Engineer: The target is a putative transcriptional regulator from Frankia, possibly just one domain of it: MSRKNAHHHGEAASESDADSAAGVQRVRERLRAIRQLRGLTQQQVADRCGLTRTAVTDLESGRRRDISLGQALIIASALDVDLGRLLDPEPLDIVLARVQ

The starting binder is a nanobody, numbered sequentially along its chain: QVQLQESGGGLVQAGGSLRLSCAASGISISGQAVAWYRQTPGKQRERIAIIITEDIIFYVDSVKGRFTISRDDAKNTMYLQMNSLIPEDTAVYYCNLNYLGPDLSDIFWGRGTQVTVSS

The two are predicted to dock like this:
Amino acid sequence: MSRKNAHHHGEAASESDADSAAGVQRVRERLRAIRQLRGLTQQQVADRCGLTRTAVTDLESGRRRDISLGQALIIASALDVDLGRLLDPEPLDIVLARVQ
Amino acid sequence: QVQLQESGGGLVQAGGSLRLSCAASGISISGQAVAWYRQTPGKQRERIAIIITEDIIFYVDSVKGRFTISRDDAKNTMYLQMNSLIPEDTAVYYCNLNYLGPDLSDIFWGRGTQVTVSS
């Protein structure tokens, strides 16, 4: 179990927080890259999944530290991609080639 | 104002080469997805090449091996090198920028440049 919550301004994250942050960052990068591959704006994705444009931009930019499973599912549906592609351990270029 | 301006189109013999340039002004292309599309009359505009990150590039099969997309972020310009041209490559070519910034997210298009490949 994580011992203490790291806060902003340079405090190191716990090991489990670092693993979680890396996983969320991978999903974030894939959402942005797949959206760009599909030729969609953030507004178009938001329209498809019933989110505000700001919710999509916050998620892509990293202003939101976490991504809920529900958000991942609806955005994956809006991008016409299986959720597994967002979690796939393969390098990004391989993932993008498969969802093309 | 944001503008994308293509250049380098024209008439070329089959088997020849052209290099298209697309200079962006009013916005930076650095870190953004850039692409080339082409369109013939009566058909939908087709994306033929895209750079997603600095090093992830996709081409449609019809141009793979013949066309090369590239970018020069210092010059704020993207390029399309077109080799071994065939008459079927005749089209209007458009550059495309899928922009994500802190205050703006939008897709920008160039005005297009005609490429005509004669047999």
């Amino acid at each position: 179990m994580s011992r203490k919550n790291a806060h902003h301004h340079g405090e190191a994250a716990s090991e489990s927080d670092a693993d979680s942050a890396a996983g969320v960052q991978r999903v974030r990068e894939r959402l942005r890259a797949i959206r760009q591959l599909r030729g969609l704006t953030q507004q178009q994705v938001a329209d498809r999944c019933g989110l505000t444009r700001t919710a999509v931009t916050d998620l892509e930019s990293g202003r939101r530290r976490d991504i809920s499973l529900g958000q991942a599912l609806i955005i994956a549906s809006a991008l016409d991609v299986d959720l597994g592609r967002l979690l796939d351990p393969e390098p990004l270029d391989i993932v993008l080639a498969r969802v093309q | 104002q944001v503008q994308l301006q293509e250049s380098g189109g024209g008439l070329v013999q089959a088997g020849g080469s052209l290099r298209l340039s697309c200079a962006a002004s009013g916005i930076s292309i650095s870190g953004q997805a850039v692409a080339w599309y082409r369109q013939t009359p009566g058909k939908q505009r087709e994306r033929i090449a895209i750079i997603i990150t600095e090093d992830i590039i996709f081409y449609v099969d019809s141009v793979k091996g013949r066309f090369t997309i590239s970018r020069d972020d210092a010059k704020n310009t993207m390029y399309l090198q077109m080799n071994s041209l065939i008459p079927e490559d005749t089209a209007v070519y458009y550059c495309n920028l899928n922009y994500l910034g802190p205050d703006l997210s939008d897709i920008f298009w160039g005005r297009g440049t005609q490429v005509t490949v004669s047999s």

Analyst: All structures and binding outcomes here are computed predictions, not measurements.

Engineer: The first candidate is I52W in CDR2, where the isoleucine rests against the target's A33, L37 and L96. Is it predicted to bind more tightly or more loosely than the starting design?

Analyst: More loosely, by prediction, so the start remains the incumbent, the best design so far. No reliable pose emerges. Tryptophan may be too bulky to fit among those helical residues.

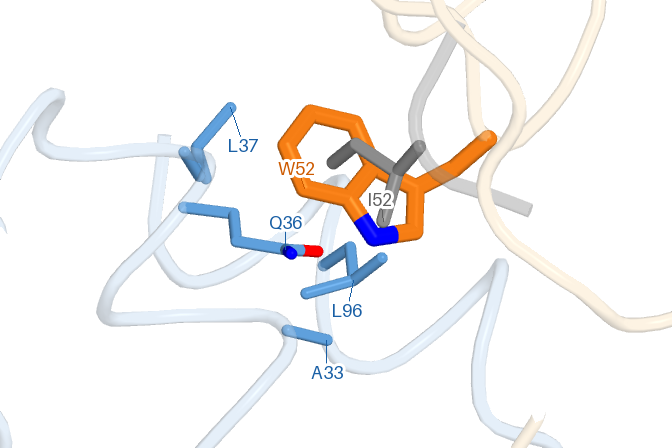
I52W beside target A33, Q36, L37 and L96, with the old side chain gray, the new one orange and target residues blue. Only one of the repeated predictions is pictured each time, with dashes for its possible hydrogen bonds; the description keeps to bonds found in a majority of the models.

Engineer: How does Q32T/I56L change predicted affinity? Q32 in CDR1 grazes the target's R32, while I56 in CDR2 lies against its L92, D93 and L96.

Analyst: It is predicted to lower it, and the complex is uncertain. Leucine keeps the greasy character but branches differently, which might spoil the fit, though either swap could be responsible.

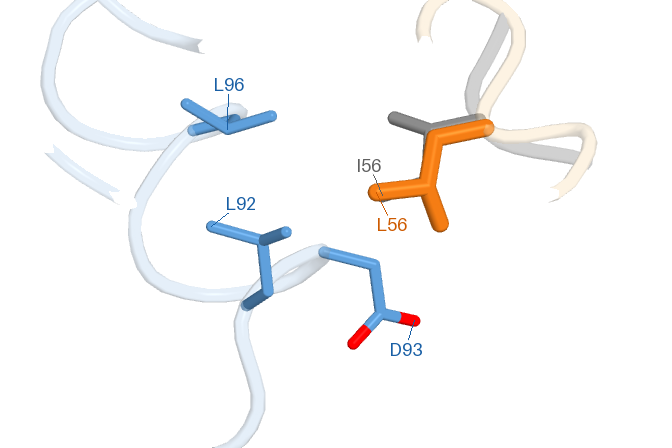
I56L with target L92, D93 and L96.

Engineer: Is I56H/I107N a gain in computed affinity? It replaces that same I56, along with I107 in CDR3, which touches the target's T41.

Analyst: No, predicted affinity falls, with no dependable pose. Both swaps put polar groups where hydrocarbon met the target, a plausible cost that can't be assigned to one of them.

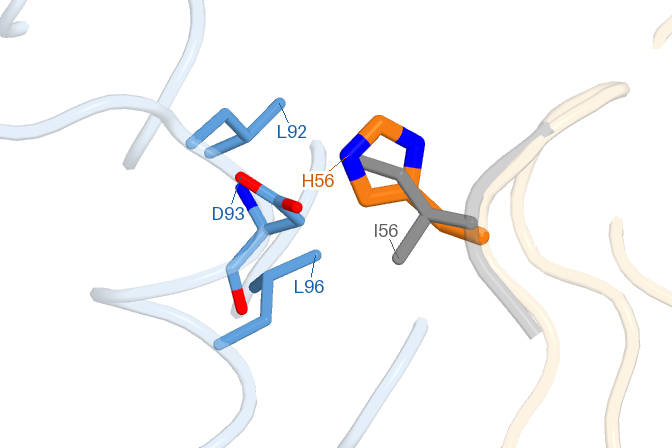
I56H with target L92, D93 and L96.

Engineer: Would you expect T53W/S105D to bind less well? T53 in CDR2 hardly reaches the target's L92, and S105 in CDR3 touches and hydrogen-bonds to its Q42.

Analyst: No, better binding is expected, and this becomes the incumbent. W53 spreads over the target's E29, A33 and L92. D105 contacts the target's T41 and Q42, hydrogen-bonds to the Q42 backbone and forms a salt bridge with R53. The binder's N98 loses its hydrogen bond to target R35. More buried surface and new polar contacts could both help, but their shares are unknown.

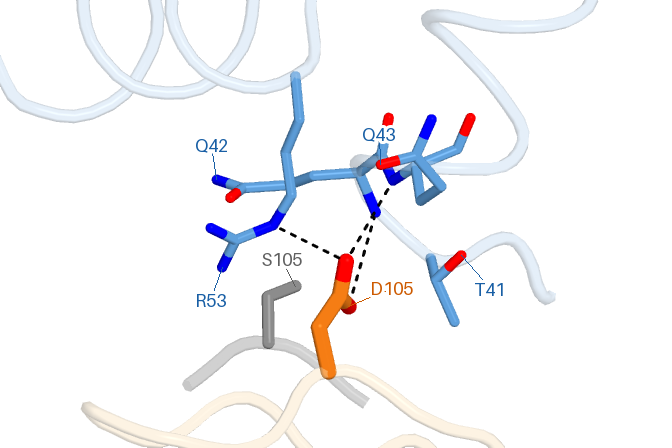
S105D with target T41, Q42, Q43 and R53.

Engineer: Suppose we introduce F58D in CDR2, where the ring sits on the target's L37, L96, A97 and Q100. What happens to binding?

Analyst: It is predicted to weaken sharply, leaving no credible pose. Aspartate likely gives up the ring's packing while bringing a charge to a largely nonpolar patch.

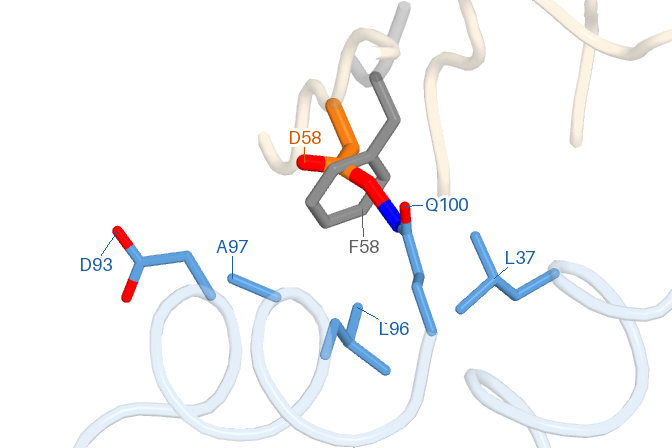
F58D with target L37, D93, L96, A97 and Q100.

Engineer: D105F replaces the aspartate that meets the target's T41, Q42 and R53. Is modelled binding tighter or looser than the incumbent's?

Analyst: Much looser in the prediction, and the binder has no settled placement. A phenyl ring can't accept the backbone hydrogen bond and may be too large for this polar spot.

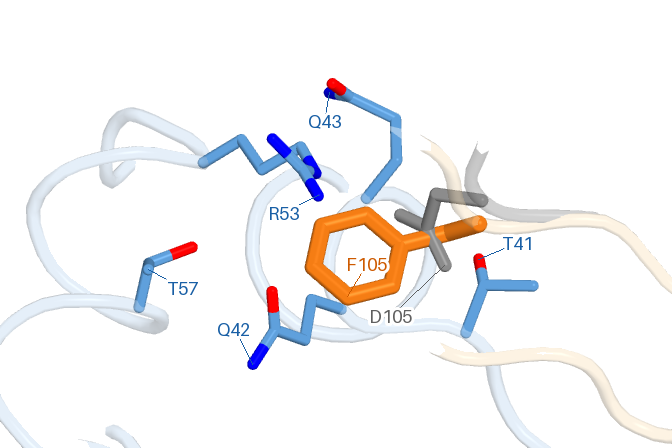
D105F laid onto the earlier design's pose, with target T41, Q42, Q43, R53 and T57.

Engineer: What does F58Y do to computed affinity? It adds a hydroxyl to the ring lying on the target's L37, L96, A97 and Q100.

Analyst: It lowers predicted affinity greatly, with no trustworthy complex. Being aromatic is apparently not enough. The hydroxyl may lack room or a hydrogen-bonding partner.

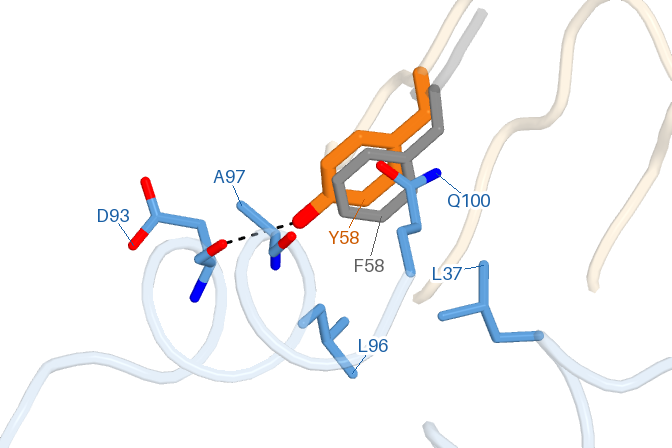
F58Y with target L37, D93, L96, A97 and Q100.

Engineer: Is D105M a gain, with methionine replacing the carboxylate that bonds to the target's Q42 backbone and R53?

Analyst: No, computed affinity drops steeply and the pose is unresolved. Methionine is flexible, but it is longer and a poor hydrogen-bond acceptor, and either could matter.

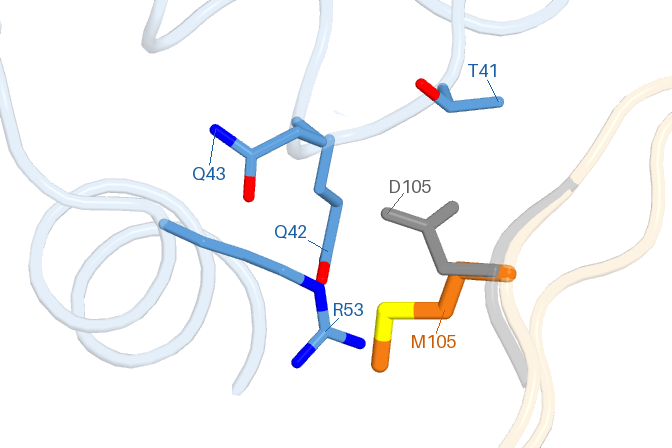
D105M laid onto the earlier design's pose, with target T41, Q42, Q43 and R53.

Engineer: Is weaker binding predicted for D105Q, which puts an amide in place of the aspartate by the target's T41, Q42 and R53?

Analyst: Yes, far weaker binding is predicted, again without a reliable pose. Glutamine can hydrogen-bond, so polarity alone seems insufficient. The extra length or the missing charge could be the cause.

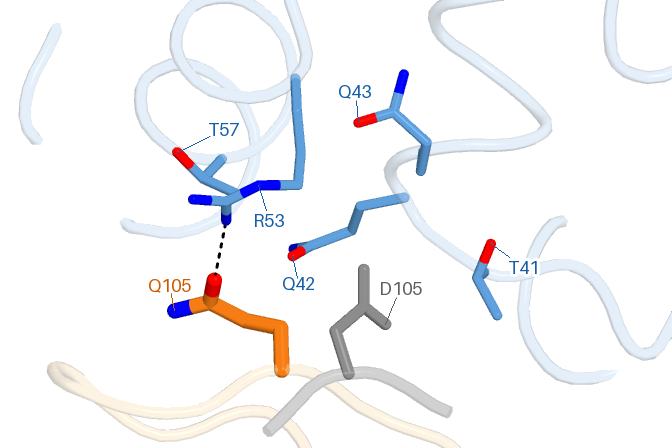
D105Q with target T41, Q42, Q43, R53 and T57.

Engineer: Suppose D105K reverses the charge that pairs with the target's R53. What then?

Analyst: Modelled binding weakens, and no clear arrangement appears. Lysine is long and might be repelled by the arginine. Still, the penalty is smaller than for the neutral replacements so far, which charge alone doesn't explain.

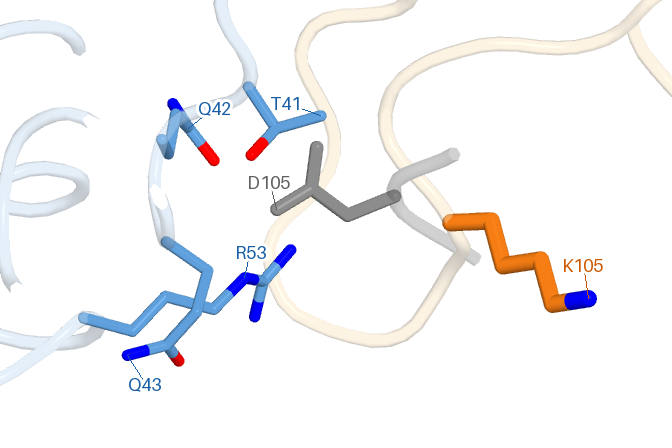
D105K with target T41, Q42, Q43 and R53.

Engineer: With D105Y, a phenol replaces the aspartate against the target's T41, Q42 and R53. Is predicted binding tighter or looser?

Analyst: It is predicted to be far looser, with no convincing pose. As with phenylalanine, the ring probably doesn't fit, and a hydroxyl at its far end doesn't compensate.

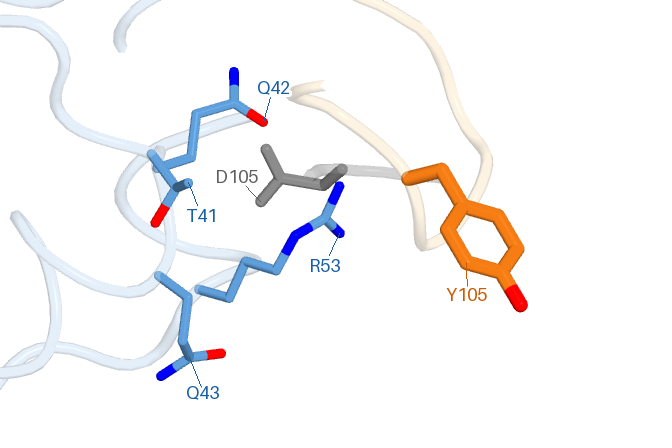
D105Y with target T41, Q42, Q43 and R53.

Engineer: How does D105N affect modelled affinity? It exchanges the carboxylate at the target's Q42 and R53 for an amide of similar size.

Analyst: Predicted affinity is about unchanged, so the incumbent keeps D105. N105 touches and hydrogen-bonds to the target's Q42, with no salt bridge. That suggests the charge is dispensable and a short, hydrogen-bonding side chain is what counts. Glutamine, one carbon longer, presumably overshoots.

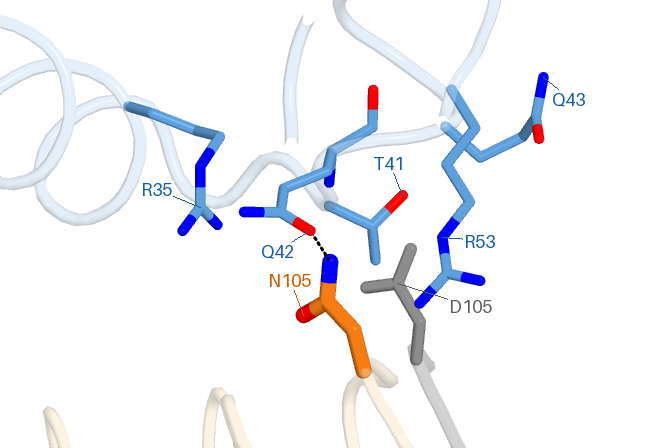
D105N with target R35, T41, Q42, Q43 and R53.

Engineer: Does F58Y/L100I raise predicted affinity? F58 covers the target's L37, L96, A97 and Q100, and L100 in CDR3 touches its Q42.

Analyst: No, a large loss is predicted, and the pose is uncertain. F58Y did that alone, so we learn only that L100I doesn't rescue it.

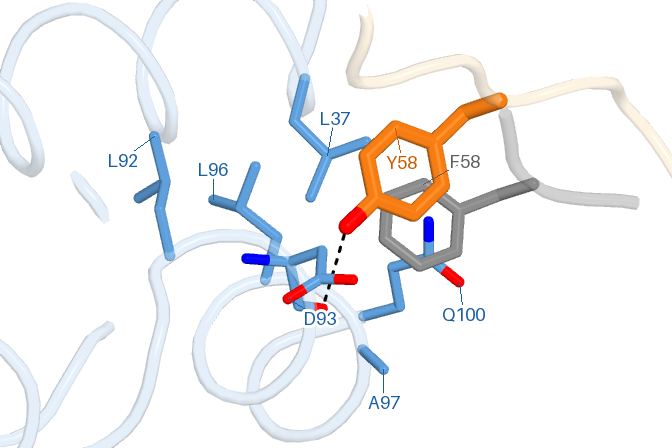
F58Y with target L37, L92, D93, L96, A97 and Q100.

Engineer: Would you expect A33V to bind less well? This is the binder's own A33, in CDR1, which leans on the target's Q36.

Analyst: No, binding is expected to improve, and the new incumbent is T53W/S105D/A33V. Valine still meets the target's Q36, while the binder's L100 loses touch with target Q42. Two extra methyl groups may fill space more snugly, but the contacts don't show a clear cause.

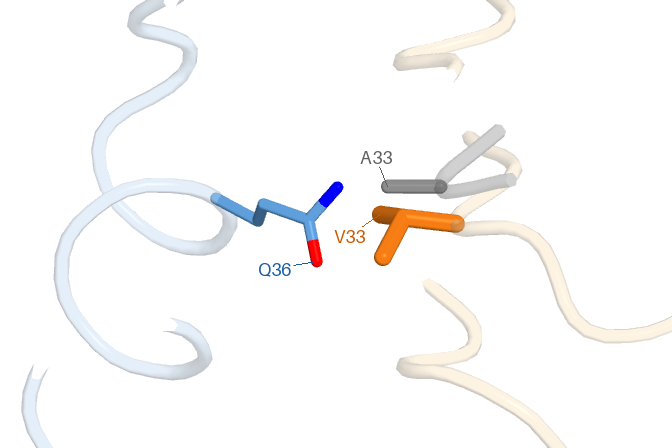
A33V with target Q36.

Engineer: What if I56Y replaces the isoleucine on the target's L92, D93 and L96?

Analyst: Binding is predicted to weaken greatly. Tyrosine meets the same three residues, so the contacts don't explain the loss. Perhaps isoleucine's shape suits this helix surface, which would also fit the leucine and histidine candidates.

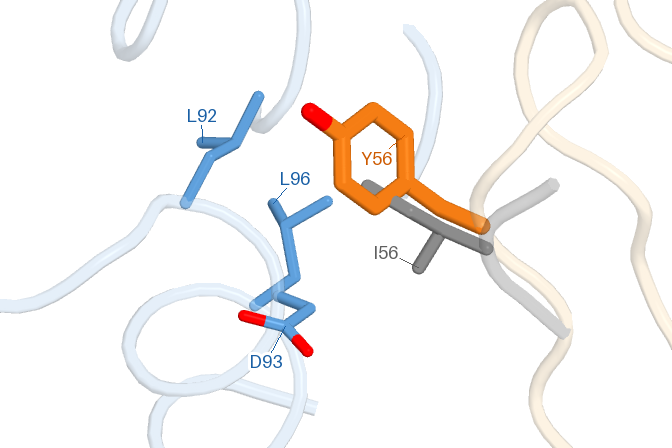
I56Y with target L92, D93 and L96.

Engineer: Next is N98S/D105R, both in CDR3. N98 only brushes the target's R35, Q36, G39 and L40. In this incumbent, D105 forms a salt bridge with target R35, touches T41 and Q42, and bonds to the Q42 backbone. Is computed binding tighter or looser?

Analyst: Predicted binding is much looser, with no dependable complex. A long, positive arginine fits the pattern of poorly tolerated residues at 105, though the serine may contribute too.

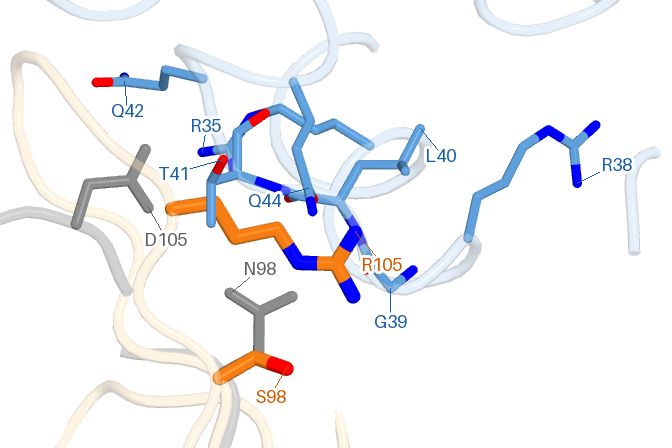
N98S/D105R laid onto the earlier design's pose, with target R35, R38, G39, L40, T41, Q42 and Q44.

Engineer: How does F58W/I107N change predicted affinity? F58 sits on the target's L37, L96, A97 and Q100, and I107 now touches both its L40 and T41.

Analyst: It cuts computed affinity heavily, and no firm pose emerges. Tryptophan may crowd a site that didn't take tyrosine, and asparagine may forfeit nonpolar packing. Neither swap is tested alone.

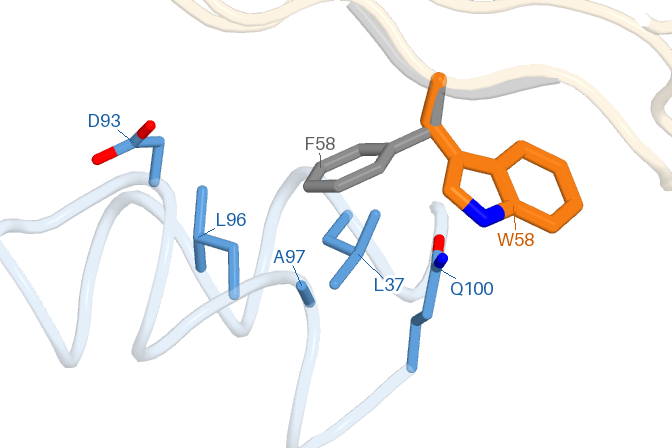
F58W laid onto the earlier design's pose, with target L37, D93, L96, A97 and Q100.

Engineer: Is N98L/L100D a gain in modelled affinity? N98 skims the target's R35, Q36, G39 and L40, and L100 now rests on its R32.

Analyst: Yes, a large predicted gain, and it becomes the incumbent. L98 settles against the target's Q36, G39, L40 and T41. D100 forms salt bridges with the target's R32 and R35 and hydrogen-bonds to Q36, although the like-charged E60 is close.

Elsewhere, the binder's I52 gains contact with target Q36, the G101 backbone bonds to target R53, and D105 bonds to the target's Q43 backbone. I107 loses target L40. The pair plausibly works by filling a loose spot and answering two positive charges, but the credit can't be divided.

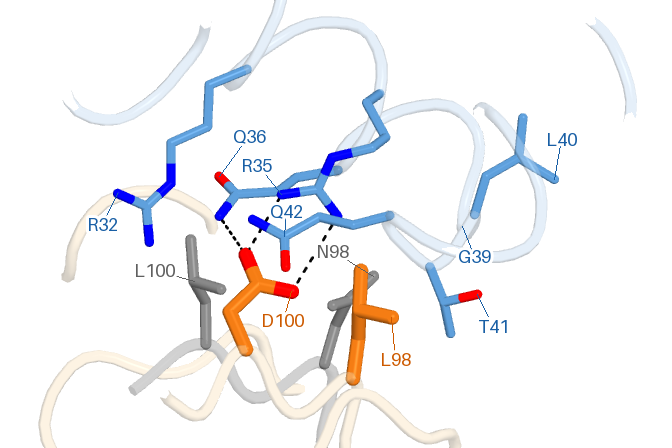
N98L/L100D with target R32, R35, Q36, G39, L40, T41 and Q42.

Engineer: Is weaker binding expected from L98P/D100R? It replaces the leucine on the target's Q36, G39, L40 and T41, and the aspartate paired with its R32 and R35.

Analyst: Yes, much weaker binding is expected, with no credible pose. Arginine would face two like charges, and proline could lose packing and distort the base of CDR3. Either might be enough.

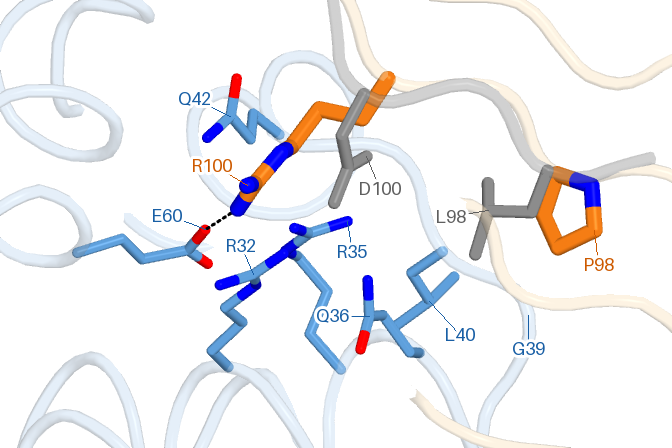
L98P/D100R with target R32, R35, Q36, G39, L40, Q42 and E60.

Engineer: Which design is best overall?

Analyst: The one carrying A33V/T53W/N98L/L100D/S105D. It is predicted to bind far better than the start, and its interface is modelled with confidence: QVQLQESGGGLVQAGGSLRLSCAASGISISGQVVAWYRQTPGKQRERIAIIIWEDIIFYVDSVKGRFTISRDDAKNTMYLQMNSLIPEDTAVYYCNLLYDGPDLDDIFWGRGTQVTVSS

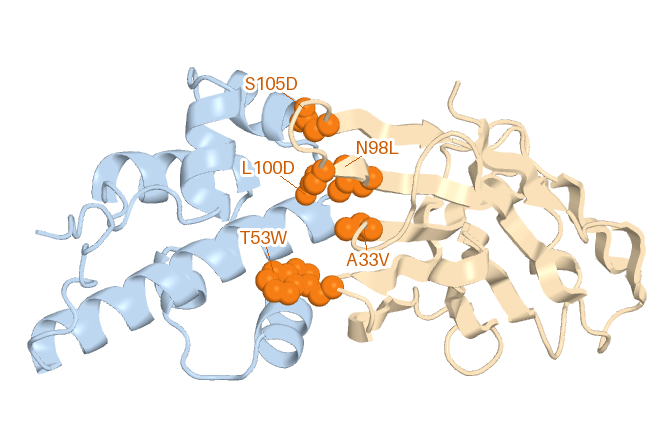
The whole final complex, with the target pale blue, the binder pale orange and side chains that differ from the start as orange spheres.

Engineer: So what does this target want from a binder?

Analyst: The predictions favor closely fitting nonpolar side chains in CDR2: I52 on the target's Q36 and L37, I56 on its L92, D93 and L96, and F58 on its L37, L96, A97 and Q100. The binder's W53 covers target E29, A33 and L92 and hydrogen-bonds to Q36. The binder's V33 also meets target Q36, and framework R47 bonds to the target's L37 backbone.

In CDR3, they favor L98 and I107 against the target loop around T41, an aspartate at 100 facing the target's R32 and R35, and a short polar residue at 105, aspartate or asparagine, by its Q42. The support for W53, L98, D100 and I107 comes only from paired swaps.

They argue against larger rings at 52 and 56, added polarity at 58, and anything long, bulky or positive at 105. Proline at 98 combined with arginine at 100 is also disfavored.